# Side-chain replacements at a nanobody–acylphosphatase interface

The starting design is a 123-residue nanobody (VHH) that sits against a bacterial acylphosphatase, chiefly through its CDR2 and CDR3 loops.

Target sequence: MKAFFARVEGRVQGVGFRYSCLQKARALGLVGWVRNTPDGAVEVYAEGPEAALEELARWLHKGPLYAQVLNVEIRPMQPTATHHEFRIAY

Starting design: AVQLQASGGGFVQPGGSLRLSCAASGFTSSISAMGWFRQAPGKEREFVSAILRIFSVSMYADSVKGRFTISRDNSKNTVYLQMNSLRAEDTATYYCAASRLYINLKPEGYDYWGQGTQVTVSS

Structure prediction before any mutation:
């Protein structure tokens, strides 16, 4: 089990990013959360198998069809093992 | 401190391949991510690829996706960039970079830089 925190910048709010991230993460068997930030970014925390995390990271660079991702930061994290689902956080 | 030594550049014909290496030395336990940027004359330094040190999460610029592969050998504190299907537009000085914190698409996110290695793709 591994974890990362990601920050995604660009035209990423109001384009279905959080919903698409939720569907992708759940399909990969990942747990954690995704949220919009007040400064217009999307933040993601994900825990799970390394291969699933790699697939999510590649998806985050692209996002849904109408997103325009200008930057992605990905930081390794220690898993907390406190999450049991992937959800949208506020 | 950390020193980065890049190697493997050269001249190659379009469609050819090269493999770049970047070896880290010094206080390498502080590194969370390593990667590659490139700079053509008259252009800004641009992101190519990066990978986390502790597991296999990697990123690629759209312009190189499917042609370049980043990999690592943590026992040697080394990352590699396998560059296939090279094009004239790939001609640039390639710089290895390392961050204490994260993968980032911007040069400003990286703490340590190697000297460049020249890649020239020409007939």
């Amino acid at each position: 089990m591994k974890a990362f925190f990601a920050r995604v910048e660009g035209r990423v709010q109001g384009v279905g990013f959080r919903y698409s991230c939720l569907q992708k993460a759940r399909a990969l068997g990942l747990v954690g959360w995704v949220r919009n930030t007040p400064d217009g970014a999307v933040e993601v925390y994900a825990e799970g198998p390394e291969a699933a995390l790699e697939e999510l990271a590649r998806w985050l660079h692209k996002g849904p069809l109408y997103a325009q991702v200008l930057n992605v930061e990905i930081r390794p994290m220690q898993p907390t093992a406190t999450h049991h689902e992937f959800r949208i956080a506020y | 401190a950390v020193q980065l030594q890049a190697s493997g550049g050269g001249f190659v014909q379009p469609g050819g391949s090269l493999r770049l290496s970047c070896a880290a030395s010094g206080f390498t336990s502080s590194i969370s991510a390593m990667g590659w940027f490139r700079q053509a004359p008259g252009k800004e330094r641009e992101f190519v690829s990066a990978i986390l040190r502790i597991f296999s999460v990697s990123m690629y610029a759209d312009s190189v996706k499917g042609r370049f592969t980043i990999s690592r050998d943590n026992s040697k504190n080394t990352v590699y960039l396998q560059m296939n299907s090279l094009r004239a537009e790939d001609t640039a000085t390639y710089y290895c970079a390392a961050s204490r914190l994260y993968i980032n698409l911007k040069p400003e996110g990286y703490d340590y830089w190697g000297q460049g290695t020249q890649v020239t793709v020409s007939s």

All structures and effects described here come from comparing computed models, and none is measured. Numbering is sequential along each chain and follows no antibody scheme.

In the binder's CDR2, Leu52, Ile54 and Phe55 gather around target Pro76. Binder Ser56 and Ser58 hydrogen-bond to Glu50 and Glu54, respectively, on a target helix, while binder Val57 and Met59 lie between that helix and the neighbouring strands. The backbone of framework Tyr60 bonds to target His61. CDR3 runs along the target strand from Asn71 to Arg75, with binder Ile103 paired backbone to backbone with target Ile74.

Each variant is built from, and compared with, the working design, meaning the best design up to that point. All replacements are in the binder.

## The CDR3 strand contact and the interface margins

With L101W in CDR3, the modelled interface deteriorates sharply. Leu101 only grazes target Arg75 and Pro76, and tryptophan does the same, so the contacts do not explain the loss. The larger ring may disturb the shape of the loop.

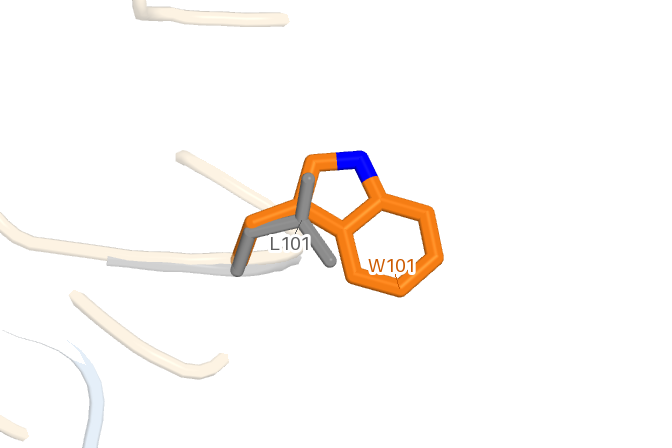
Close-up of L101W, with the old side chain gray and the new one orange; target residues, blue in close-ups, are too distant to appear here. Here and below, any dashes link polar atoms that lie close in one sampled model; some don't hold up in repeat predictions, and the text doesn't count them.

Y102W, one position along, is predicted to destabilize the complex greatly. Tyr102 lies against target Glu73 and Arg75, whereas the tryptophan variant cannot be placed reliably on the target. The surface formed by these long charged side chains may accommodate a phenol ring more readily than a wider indole.

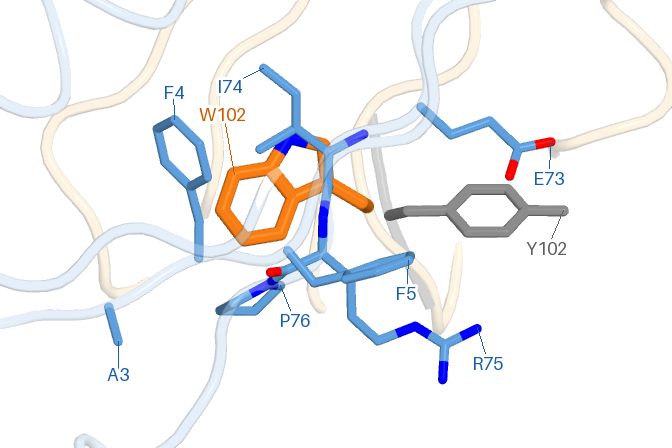
Y102W laid onto the earlier design's pose, with target residues including Glu73, Ile74, Arg75 and Pro76.

The pair S32N/S58L, in CDR1 and CDR2, makes the modelled interface much worse. Ser32 has only marginal contact with target Pro76, and Ser58 hydrogen-bonds to target Glu54. Leucine cannot form that bond, but the variant has no dependable placement, and the loss cannot be assigned to either replacement.

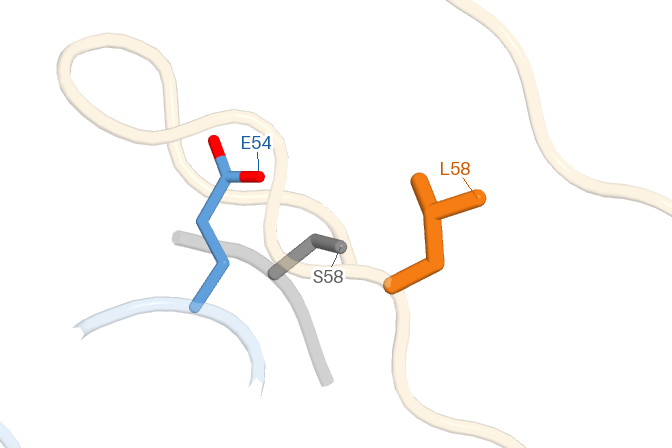
S58L shown beside target Glu54.

With N104T in CDR3, the modelled interface improves. Asn104 hydrogen-bonds to target Asn71 and Glu73, while threonine keeps only the bond to Asn71. Nearby, binder Lys106 gains a salt bridge to target Glu9, and binder Leu105 loses contact with target Val72. The shorter side chain may let the loop settle in a position that favors the charge pair. N104T enters the working design.

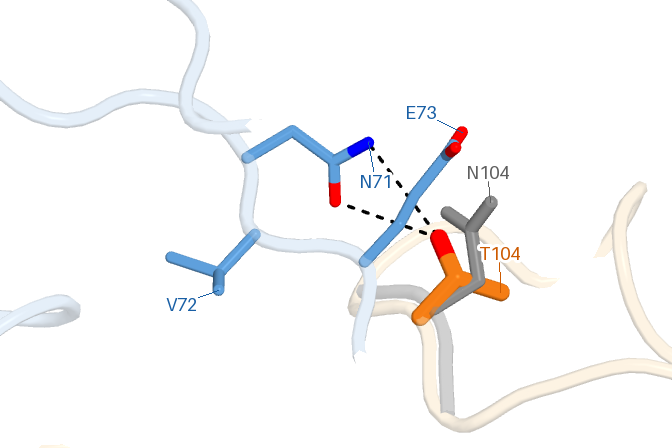
N104T with target Asn71, Val72 and Glu73.

## The helix–strand groove and the backbone pairing

V57I in CDR2 leaves the modelled interface essentially unchanged. Valine and isoleucine both rest against target Phe4, Leu53 and Glu54, where the helix meets the sheet. The extra carbon appears to fit without reaching a new partner, and the working design keeps valine at this step.

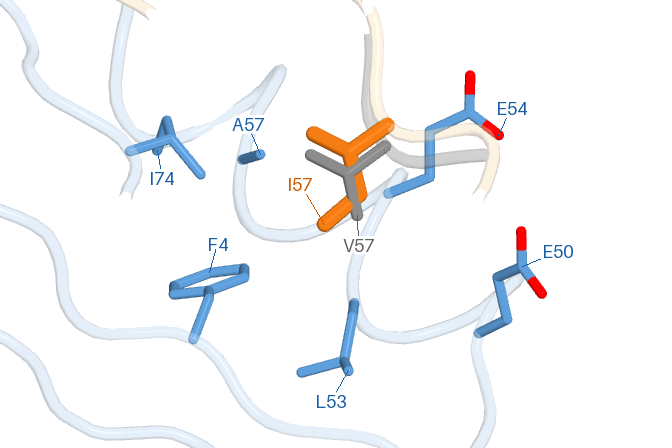
V57I among target Phe4, Glu50, Leu53, Glu54, Ala57 and Ile74.

F55R/S58G, both in CDR2, is predicted to destabilize the complex severely. Phe55 covers target Lys2, Glu50 and Pro76, and Ser58 bonds to target Glu54, but the variant's position on the target is uncertain. Arginine puts a charge in place of a nonpolar ring, while glycine removes a hydroxyl and loosens the backbone. Either change could contribute.

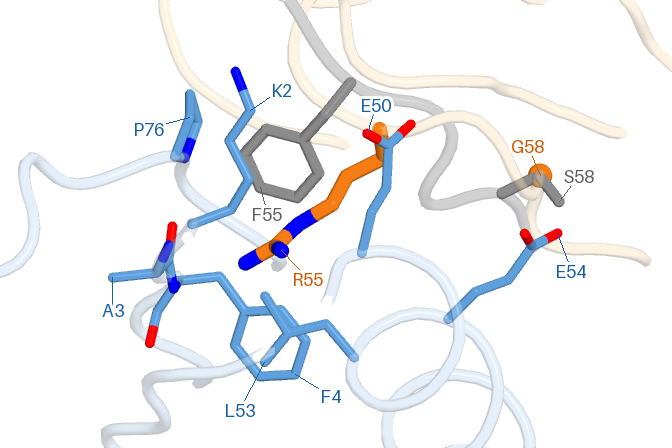
F55R/S58G laid onto the earlier design's pose, near target Lys2, Phe4, Glu50, Glu54 and Pro76.

With I103T in CDR3, the modelled interface deteriorates. The backbone pairing with target Ile74 persists, and threonine adds a side-chain hydrogen bond to that residue's backbone. However, binder Met59 loses contact with target Val72, and binder Tyr60 loses its bond to target His61. The added bond apparently does not make up for these losses or for the reduced nonpolar surface.

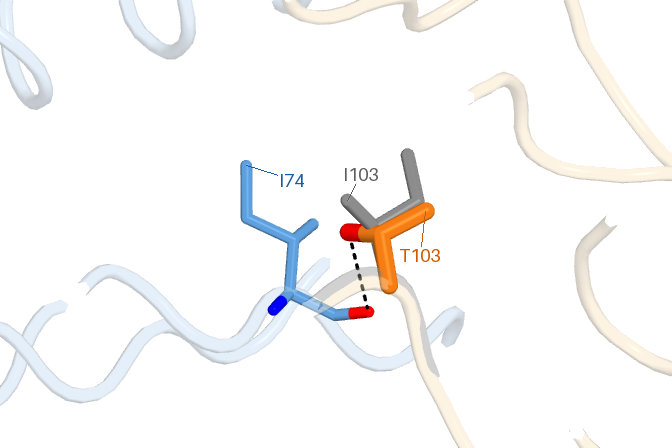
I103T next to target Ile74.

F55D is predicted to cause a large destabilization. The ring that meets target Lys2, Glu50 and Pro76 is removed, and no trustworthy arrangement of the complex emerges. Aspartate offers little nonpolar surface and would bring a negative charge close to Glu50, both plausible reasons for the result.

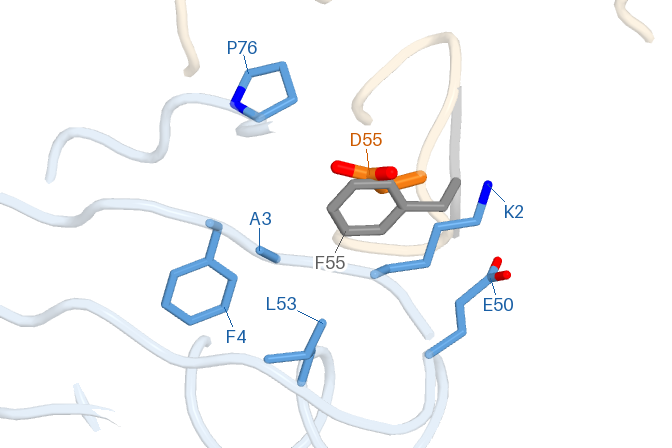
F55D laid onto the earlier design's pose, with target residues including Lys2, Glu50 and Pro76.

V57I/I103L, spanning both loops, is predicted to stabilize the complex. Ile57 retains the contacts with target Phe4, Leu53 and Glu54 and now reaches target Ala57. Leu103 preserves the backbone pairing with target Ile74, while binder Ser58 gives up its bond to Glu54. Because V57I alone is neutral, the gain probably depends on Leu103, by itself or together with Ile57. Both replacements are carried forward.

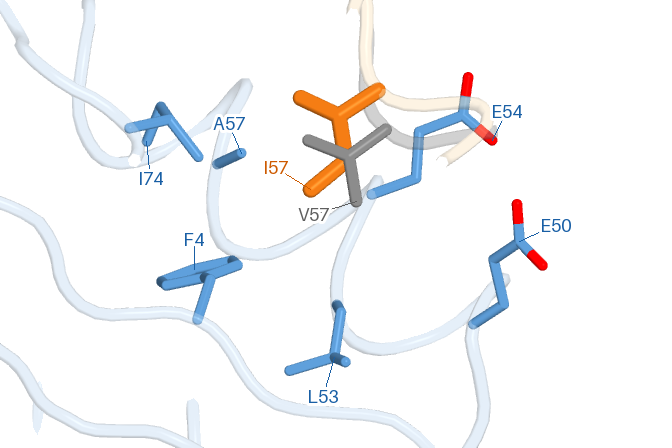
V57I with surrounding target residues, including Phe4, Leu53, Glu54 and Ala57.

## Polar partners on the strand and the adjoining helix

T104S has no appreciable effect on the modelled interface. Serine keeps the hydrogen bond to target Asn71, and binder Leu105 regains contact with target Val72. A small hydroxyl side chain thus seems sufficient, with little contribution from the threonine methyl group. The working design retains Thr104.

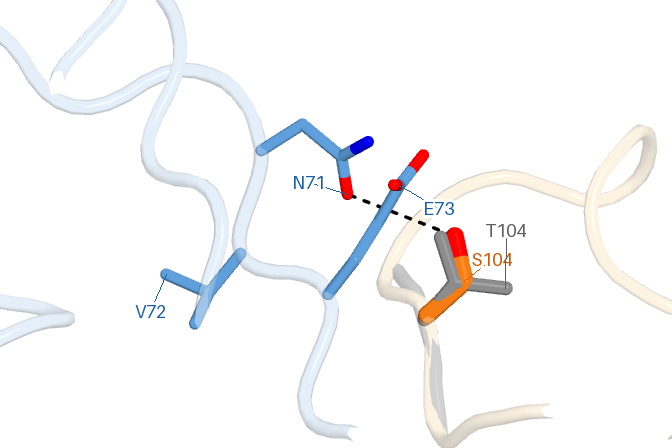
T104S beside target Asn71, Val72 and Glu73.

With T104D, the modelled interface deteriorates markedly. Threonine bonds to target Asn71, whereas the aspartate variant finds no well-defined position. A carboxylate cannot donate a hydrogen bond as asparagine, threonine and serine can, and it may also be repelled by target Glu73.

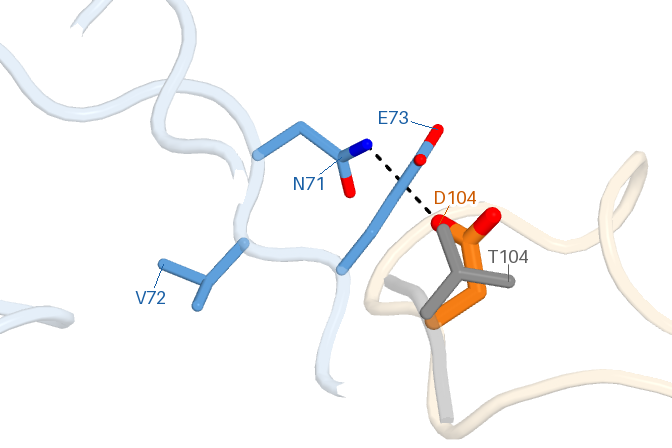
T104D facing target Asn71, Val72 and Glu73.

I57F/Y102E is predicted to destabilize the complex strongly. Phe57 leaves target Phe4, Leu53 and Glu54 and lies against target Ala57, Arg58, His61 and Ile74. Glu102 still touches target Glu73 and Arg75, forming a salt bridge with the arginine but placing like charges together at the glutamate. Binder Ser56 also loses its side-chain bond to target Glu50, and binder Met59 parts from target Ala57 and Ile74. An oversized ring and charge repulsion are both possible causes, and this variant does not separate them.

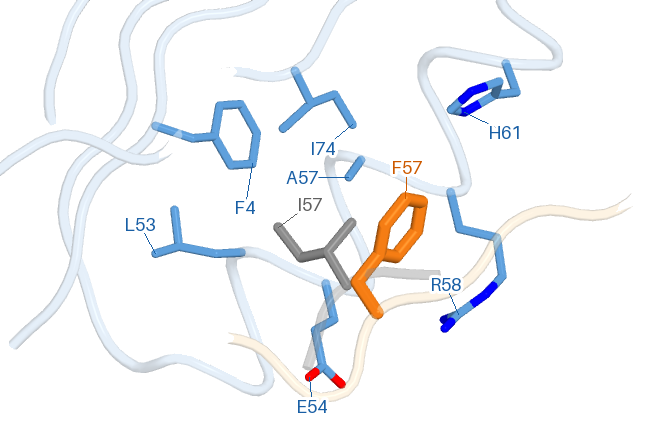
I57F with target Phe4, Leu53, Glu54, Ala57, Arg58, His61 and Ile74.

## The surfaces around target Glu50 and Asn71

F55L in CDR2 improves the modelled interface. In the working design, Phe55 contacts target Lys2, Phe4 and Glu50; leucine keeps Lys2 and Glu50 and meets Pro76 in place of Phe4. Binder Ser56 also settles against Glu50. A smaller side chain that remains hydrophobic may let this part of the loop sit closer. Leu55 joins the working design.

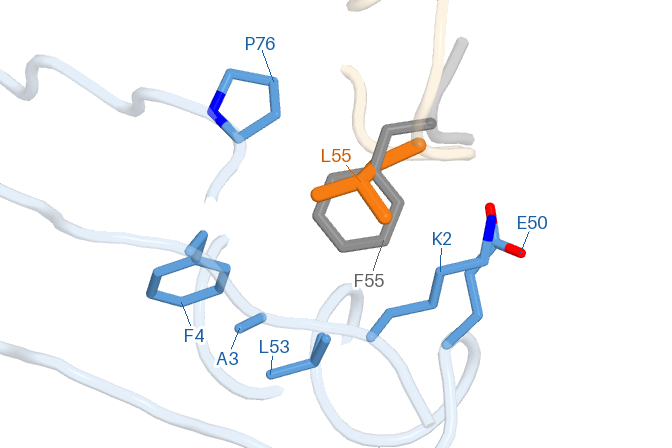
F55L among target residues including Lys2, Phe4, Glu50 and Pro76.

With S56D, the predicted stability of the complex stays about the same. Aspartate keeps the backbone hydrogen bond to target Glu50 but loses serine's side-chain bond and close contact with it. Target Ile74 gains a contact with binder Leu52 and loses one with binder Ile57. This tolerance suggests that the backbone bond matters more than the serine hydroxyl. Ser56 is retained.

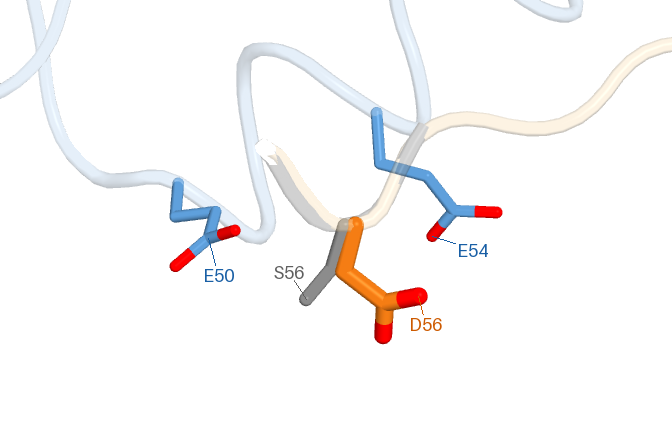
S56D beside target Glu50 and Glu54.

L55N brings a steep deterioration of the modelled interface. Leucine's contacts with target Lys2, Glu50 and Pro76 give way to a hydrogen bond from asparagine to the backbone of target Ala3. Since the two side chains are similar in size, the result points to a need for nonpolar character that the new bond cannot satisfy.

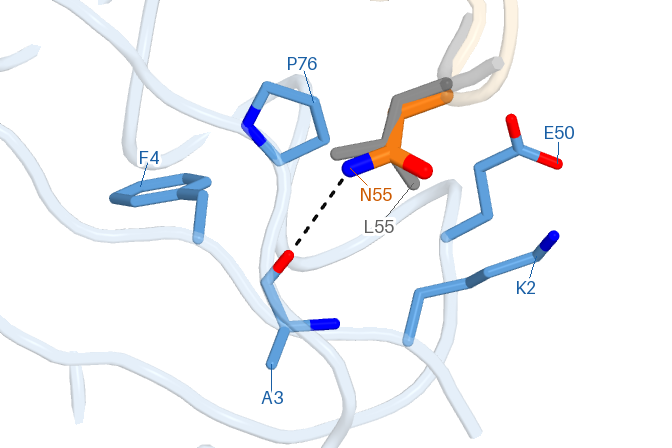
L55N with target Lys2, Ala3, Phe4, Glu50 and Pro76.

S56H/T104W is predicted to leave the complex far less stable. Ser56 bonds to target Glu50 and Thr104 to target Asn71, and with rings at both positions the binder has no reliable orientation. Crowding at either site is plausible, but neither replacement is examined alone.

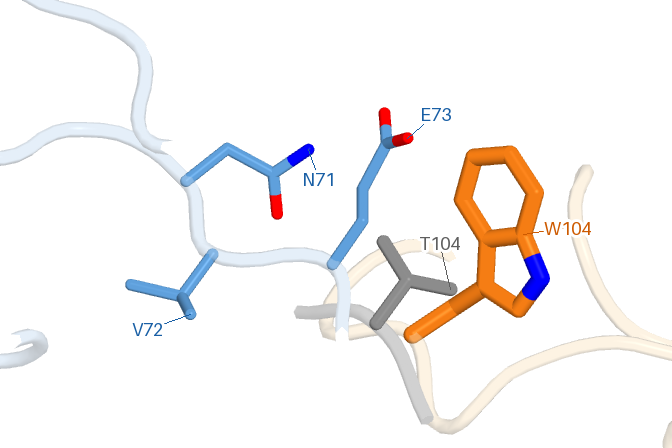
T104W alongside target Asn71, Val72 and Glu73.

## The whole interface

The best design overall carries F55L/V57I/I103L/N104T. Its interface is modelled with confidence and is greatly improved over that of the starting design.

Final design: AVQLQASGGGFVQPGGSLRLSCAASGFTSSISAMGWFRQAPGKEREFVSAILRILSISMYADSVKGRFTISRDNSKNTVYLQMNSLRAEDTATYYCAASRLYLTLKPEGYDYWGQGTQVTVSS

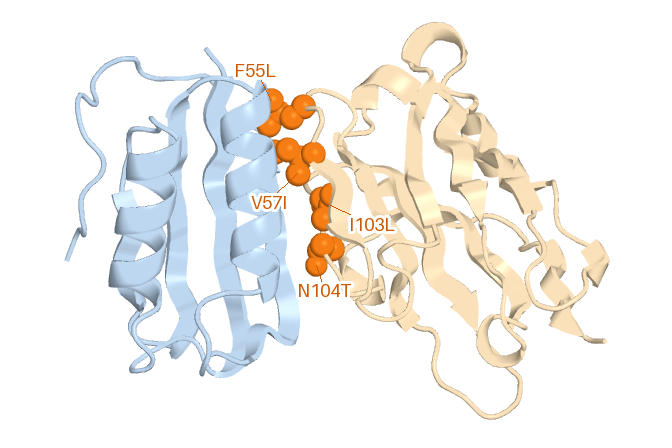
The whole final complex, with the target pale blue, the binder pale orange and the side chains that differ from the start as orange spheres.

In CDR2, the predictions favor medium-sized hydrophobic side chains where the target's helix meets its strands. Binder position 55 does best with leucine against target Lys2, Glu50 and Pro76, with phenylalanine second. Position 57 suits isoleucine or valine against target Phe4 and Leu53, and binder Leu52 and Met59 extend the nonpolar contact. Position 56 supplies a backbone bond to target Glu50 as either serine or aspartate.

In CDR3, they favor tyrosine at 102 across target Glu73 and Arg75, and an aliphatic residue at 103 whose backbone pairs with target Ile74, preferably leucine in combination with binder Ile57. Position 104 suits threonine or serine, bonded to target Asn71. Binder Leu105 against target His61 and Asn71, and binder Lys106 paired with target Glu9, complete the interface, although neither is varied here.

The predictions disfavor aspartate or asparagine at 55, threonine at 103, aspartate at 104, and tryptophan at 101 or 102. Rings at 56, 57 and 104 also fare poorly, though only paired replacements test them. An added hydrogen bond or salt bridge is no guarantee of improvement on this surface, where the models favor side chains of modest size that preserve the nonpolar contacts and the backbone pairing.